# Tuning a minibinder against ribosomal protein uL23

A tyrosine that offers hydrogen bonds through both its backbone and its side chain marks this site on the target, large ribosomal subunit protein uL23 from the TACK group. Around it lies a mixture of hydrophobic and charged residues.

Target sequence: MRPEDAIRVIKRPLVTEKTYDPIEKQNKITFIVKEKANKKQIADAIETLYEVEVQSVNTARTVYGKKAYVKLAPASSAADLGSRLGLV

Starting minibinder, 65 residues: SLEDRIKAMVEELVAEGFPELEARQRFYTAAIEVLTEAEEAGYSEDETVRLLMERMEDLKRRLNQ

Predicted complex (target, then binder):
């Protein structure tokens, strides 16, 4: 996936009181994504934009829109990514 | 295109000597937020580019701190 395609999949990072512990404890970072985006598109977009390896994606519909819980592979750090993005 | 414009803005940040990984990834995050806002509000491409430029300048200021 090209970066220019990836920027159309993700809507924004989601940062709430409840998203901090998953970053540290579960290696997960949370995004709001386009409603039409499937798990593969979300994983590909995150890997393309942020140069990380995604282990899995889980999605849920919420008041914020479609939420994606993005678990990074052990070689990647959600805490490091969160710090680089200014989220933590 | 708008996407090409965003790519050029990332290249500008790197060329100006900002930390490549941090600058690129922070600006992409800012860009996806602007694109989301523009889509929801119905902004023109010109207004979207102006918002992107504002976010780029804001990022430069924060990285210089």
């Amino acid at each position: 996936m090209r970066p220019e395609d990836a920027i159309r999949v993700i809507k924004r990072p989601l940062v709430t009181e409840k998203t901090y512990d998953p970053i540290e404890k579960q290696n997960k970072i949370t995004f709001i994504v386009k409603e039409k985006a499937n798990k593969k598109q979300i994983a590909d977009a995150i890997e393309t934009l942020y140069e990380v390896e995604v282990q899995s994606v889980n999605t849920a519909r919420t008041v914020y829109g479609k939420k994606a819980y993005v678990k990074l592979a052990p070689a990647s750090s959600a805490a490091d990514l969160g710090s680089r993005l200014g989220l933590v | 295109s708008l996407e090409d414009r965003i790519k050029a803005m990332v290249e500008e940040l790197v060329a100006e000597g900002f930390p490549e990984l941090e600058a690129r990834q922070r600006f992409y995050t800012a860009a996806i937020e602007v694109l989301t806002e523009a889509e929801e509000a119905g902004y023109s491409e010109d207004e979207t580019v102006r918002l992107l430029m504002e976010r780029m300048e804001d990022l430069k200021r924060r990285l210089n701190q």

The tyrosine is the target's Y50, and the binder meets it with helix 2, which supplies most of the starting interface. Each variant is made from the working design, the best so far, and compared with it. All structures and binding effects here are computed estimates that experiments would have to confirm.

## 1. Positions 28 and 36

What follows from Y to F at position 28 and T to D at position 36, both in helix 2?

The pair is predicted to weaken binding greatly. The binder's Y28 rests against target P3, I7 and L49, while its T36 hydrogen-bonds to the backbone of target K11. Phenylalanine keeps the ring, but each substitution removes a hydroxyl. The variant cannot be placed reliably on the target, and either loss could be responsible.

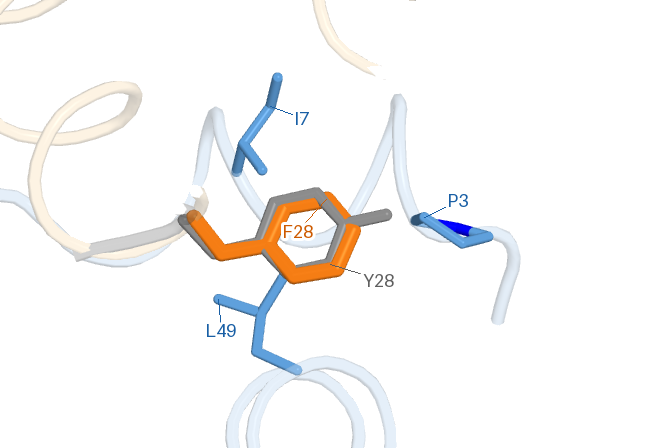
Y to F at position 28 beside target P3, I7 and L49, with the old side chain gray, the new one orange and target residues blue. Here and below, any dashes link polar atoms that lie close in one sampled model; the text goes by what most predictions agree on, which may be fewer bonds.

## 2. Positions 22 and 32

How does helix 2 respond to E to D at position 22 and I to E at position 32?

These substitutions are predicted to be very harmful. The binder's E22 only grazes target R84, whereas its I32 nestles among target I7, I10 and K11. No dependable complex emerges, plausibly because burying a charge in that patch is costly.

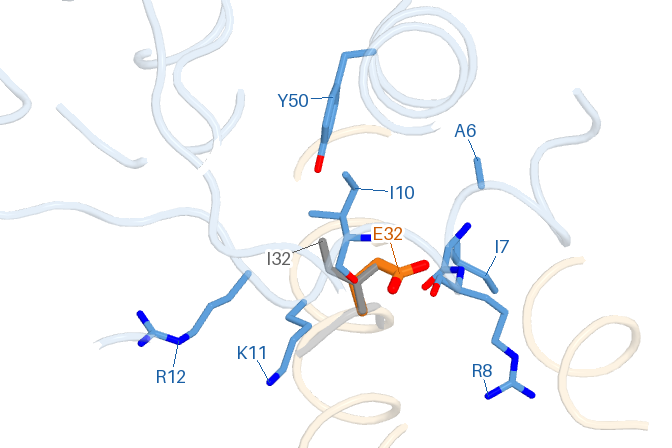
I to E at position 32, overlaid on the earlier pose, with target residues including I7, I10 and K11.

## 3. Positions 22, 32 and 35

What about E to R at position 22, I to V at position 32 and L to H at position 35?

Predicted binding is far weaker. In the working design, I32 and L35 both touch target I7, and L35 also meets target R8. Valine and histidine may cover this surface poorly, while the new arginine could repel target R84. The variant's position is too uncertain to tell.

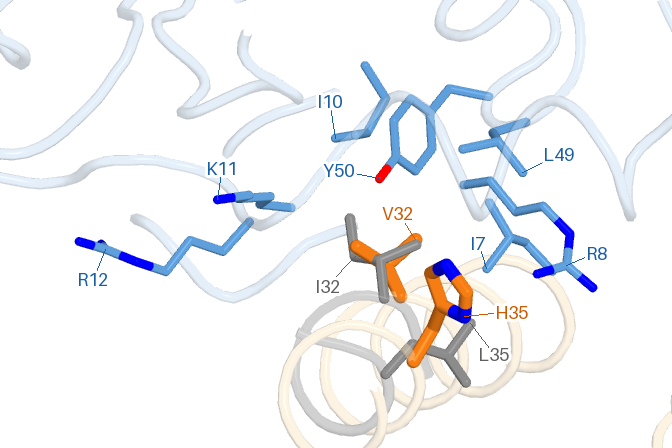
I to V at position 32 and L to H at position 35, near target I7, R8, I10 and K11.

## 4. Positions 3 and 4

In helix 1, what is the effect of E to L at position 3 and D to P at position 4?

The change is predicted to weaken binding. The binder's E3 touches target E4 and forms a salt bridge with target R8, a bond leucine cannot make. Binder D4 has no lasting contact, though proline could disturb its helix. The modelled complex becomes uncertain.

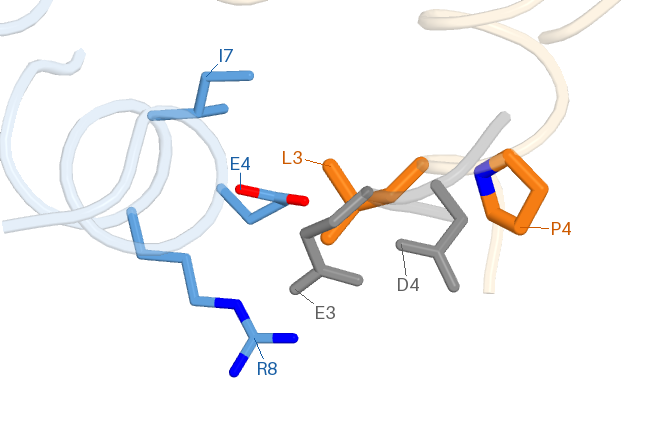
E to L at position 3 and D to P at position 4, with target E4, I7 and R8.

## 5. Positions 33 and 36

How does a variant with E to S at position 33 and T to I at position 36 fare?

It is predicted to bind much more weakly, and finds no convincing orientation. Serine may be too short to replace binder E33 against target R12. At position 36, isoleucine, like aspartate earlier, lacks the hydroxyl that bonds to the backbone of target K11.

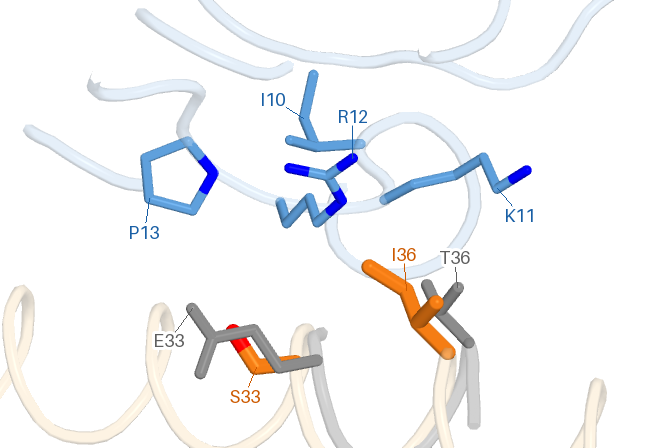
T to I at position 36 and E to S at position 33, overlaid on the earlier pose, with target I10, K11, R12 and P13.

## 6. Positions 39 and 44

What comes of E to I at position 39, in helix 2, and S to D at position 44, in the following loop?

Together they are predicted to strengthen binding greatly, and this becomes the working design. Neither new residue touches the target steadily, and the salt bridge from binder E39 to target K34 disappears.

The gains lie elsewhere. The binder's E45 and D46, in helix 3, form salt bridges with target R8, and its I32 reaches target R12. Meanwhile its E3 and I6, in helix 1, lose their contacts. The pair may favor a seating that engages helix 3, although the contacts do not show how.

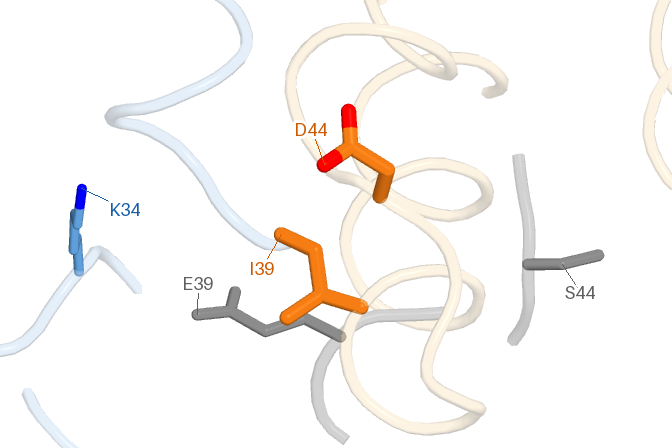
E to I at position 39 and S to D at position 44, with target K34.

## 7. Positions 45 and 46

How does helix 3 take E to D at position 45 and D to R at position 46?

A large loss of binding is predicted. Both original residues pair with target R8. Shortening one acid and reversing the charge of the other probably undoes that attraction, though there is no reliable bound structure to inspect.

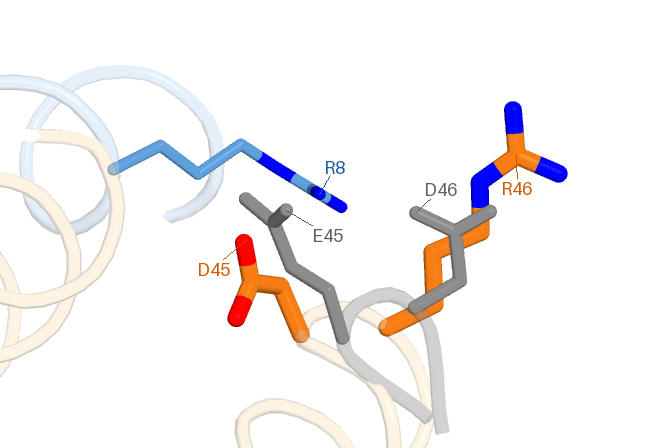
E to D at position 45 and D to R at position 46, overlaid on the earlier pose, with target R8.

## 8. Positions 28 and 32

What happens with Y to N at position 28 and I to A at position 32?

The combination is predicted to be severely harmful. Between them, binder Y28 and I32 cover the target from P3 and L49 across I7 to R12. Much smaller side chains would likely leave gaps, which fits the absence of a well-defined complex.

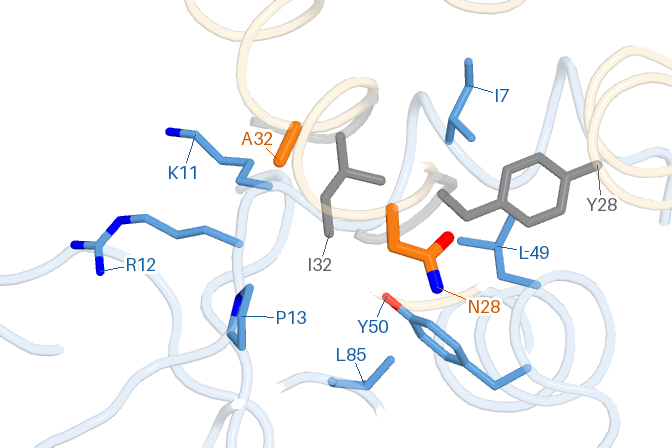
I to A at position 32 and Y to N at position 28, overlaid on the earlier pose, near target I7, K11, R12 and L49.

## 9. Positions 36 and 53

Where do T to D at position 36 and M to L at position 53 lead?

They are predicted to weaken binding sharply, leaving the docking unresolved. The working design's M53, in helix 3, lies against target P3, E4 and I7, where branched leucine might fit less well. However, aspartate again removes the hydroxyl that bonds to target K11, so leucine cannot be judged separately.

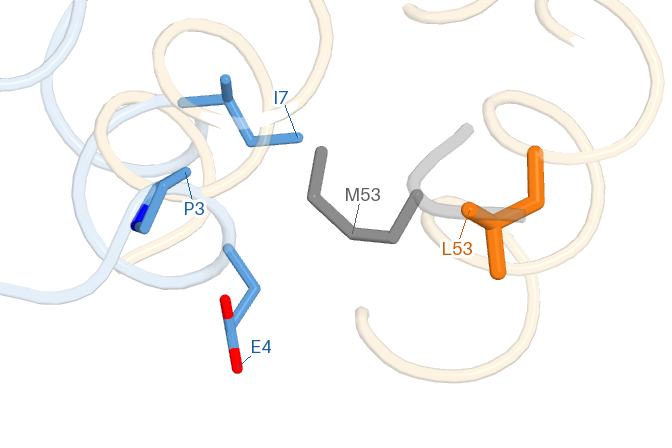
M to L at position 53, overlaid on the earlier pose, with target P3, E4 and I7.

## 10. Positions 45 and 53

What is the result of E to D at position 45 with M to Q at position 53?

Computed binding falls steeply. The shorter acid may struggle to reach target R8, and glutamine brings a polar amide to target P3 and I7, where methionine offers a nonpolar surface. Without a trustworthy structure, both explanations remain inferences.

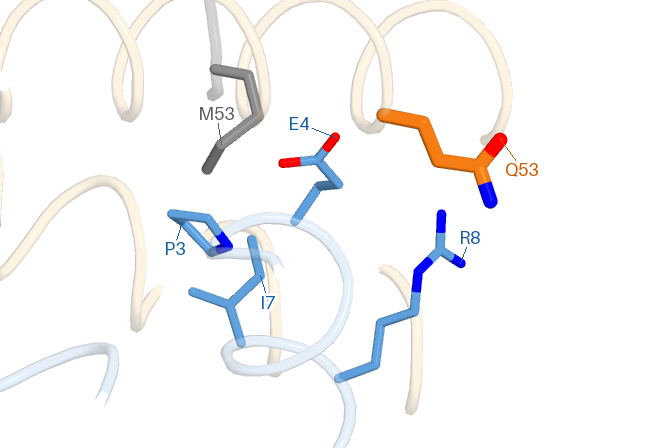
M to Q at position 53, overlaid on the earlier pose, with target P3, E4, I7 and R8.

## 11. Positions 29 and 45

How do T to M at position 29 and E to Q at position 45 affect the design?

They are predicted to do substantial harm, and no clear binding mode remains. The binder's T29 touches target P13 and hydrogen-bonds to target Y50. Methionine is bulkier and lacks the hydroxyl, while glutamine lacks the charge for a salt bridge with target R8. Either could explain the loss.

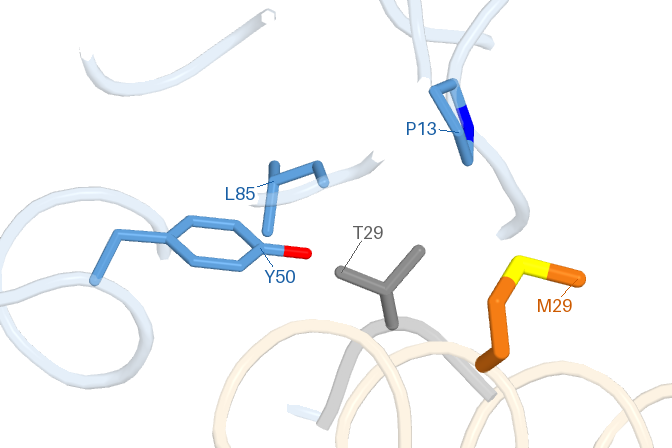
T to M at position 29, overlaid on the earlier pose, with target P13, Y50 and L85.

## 12. Positions 24 and 48

What do R to K at position 24, in helix 2, and T to V at position 48, in helix 3, bring?

The pair is predicted to be helpful, and both enter the working design. Lysine preserves the salt bridge with target E51, and position 48 has no stable target contact before or after. Binder E45 now also presses against target R8. Valine might subtly adjust helix 3, but its role is not isolated.

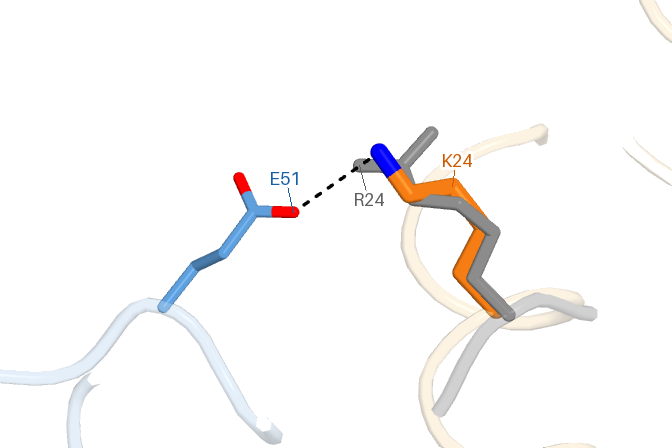
R to K at position 24, with target E51.

## 13. Positions 26 and 30

What changes with R to L at position 26 and A to K at position 30, in helix 2?

These are predicted to be harmless but bring no clear gain, so neither is kept. The binder's R26 leans on target R84 and hydrogen-bonds to its backbone. Leucine instead meets target L85, a hydrophobic contact that may compensate. Neither residue at position 30 engages the target steadily.

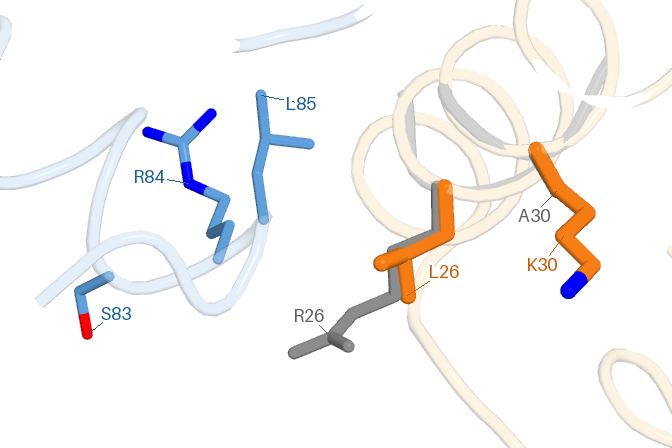
R to L at position 26 and A to K at position 30, with target S83, R84 and L85.

## 14. Positions 24, 29 and 46

How about K to R at position 24, T to L at position 29 and D to W at position 46?

This set is predicted to weaken binding drastically, with no credible placement on the target. Arginine at position 24 pairs with target E51 in earlier designs, so suspicion falls on the others. Leucine cannot keep the hydrogen bond to target Y50, and tryptophan puts a bulky neutral ring where an acid pairs with target R8.

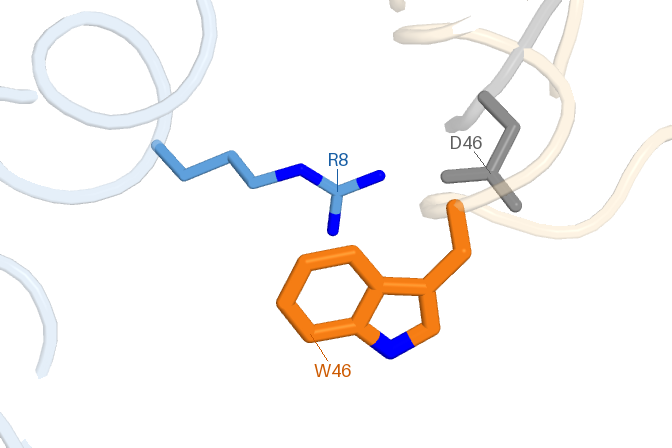
D to W at position 46, with target R8.

## 15. Positions 24, 33 and 55

What if K to R at position 24 comes with E to I at position 33 and R to G at position 55?

The substitutions are predicted to strengthen binding, and all are carried forward. Position 24 keeps its salt bridge with target E51, isoleucine replaces glutamate against target R12, and position 55, in helix 3, still has no persistent contact. Isoleucine may suit the nonpolar stem of that arginine, but the unchanged contacts leave the gain unexplained.

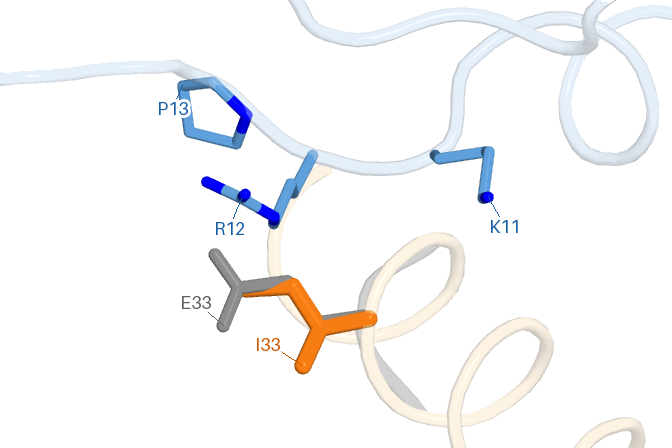
E to I at position 33, with target K11, R12 and P13.

## 16. Positions 24 and 32

What is the effect of R to K at position 24 with I to T at position 32?

Predicted binding stays about level, and the working design stands. Threonine retains contact with target I7, I10 and K11, loses target R12, and adds a hydrogen bond to the K11 backbone. That bond may offset other losses: binder positions 21 and 24 release target E51, binder Y28 leaves target I7, and binder M53 leaves target P3.

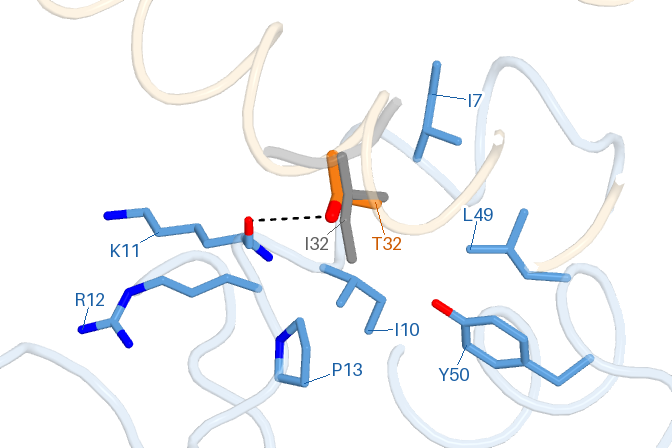
I to T at position 32, near target I7, I10, K11 and R12.

## What this target wants

The best design overall is variant 15: SLEDRIKAMVEELVAEGFPELEARQRFYTAAIIVLTEAIEAGYDEDEVVRLLMEGMEDLKRRLNQ

It is predicted to bind far more strongly than the start. It carries E to I at positions 33 and 39, S to D at position 44, T to V at position 48 and R to G at position 55. Of these, only position 33 contacts the target steadily.

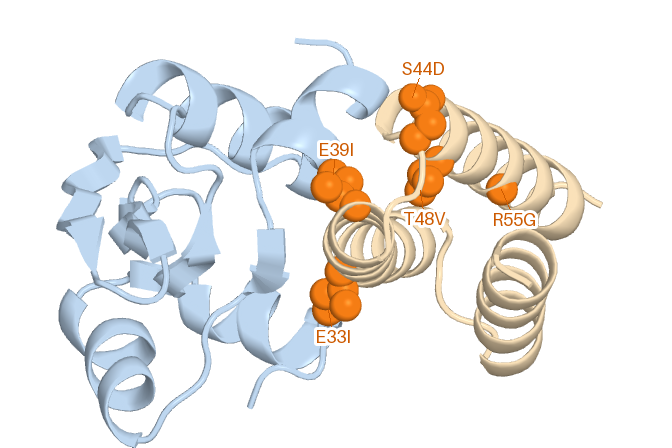
The final complex, with the target pale blue, the binder pale orange and side chains that differ from the start as orange spheres.

The predictions favor a largely hydrophobic face on helix 2, with binder Y28, I32 and L35 around target I7 and binder I33 against target R12. Small hydroxyl side chains flank it: binder T29 bonds to target Y50, and binder T36 to the backbone of target K11. Nearby, binder Q25 bonds to target Y50 and R84, and a basic residue at position 24 can pair with target E51. On helix 3, they favor the acids E45 and D46 facing target R8, with nonpolar V49, L52 and M53 along the target's first helix.

Leucine at position 26 and threonine at position 32 appear tolerated in the combinations tried. Although grouped substitutions blur individual effects, the predictions argue against losing the hydroxyls at positions 29 and 36, placing a charge at 32, shrinking 28 and 32 together, or altering the acids at 45 and 46.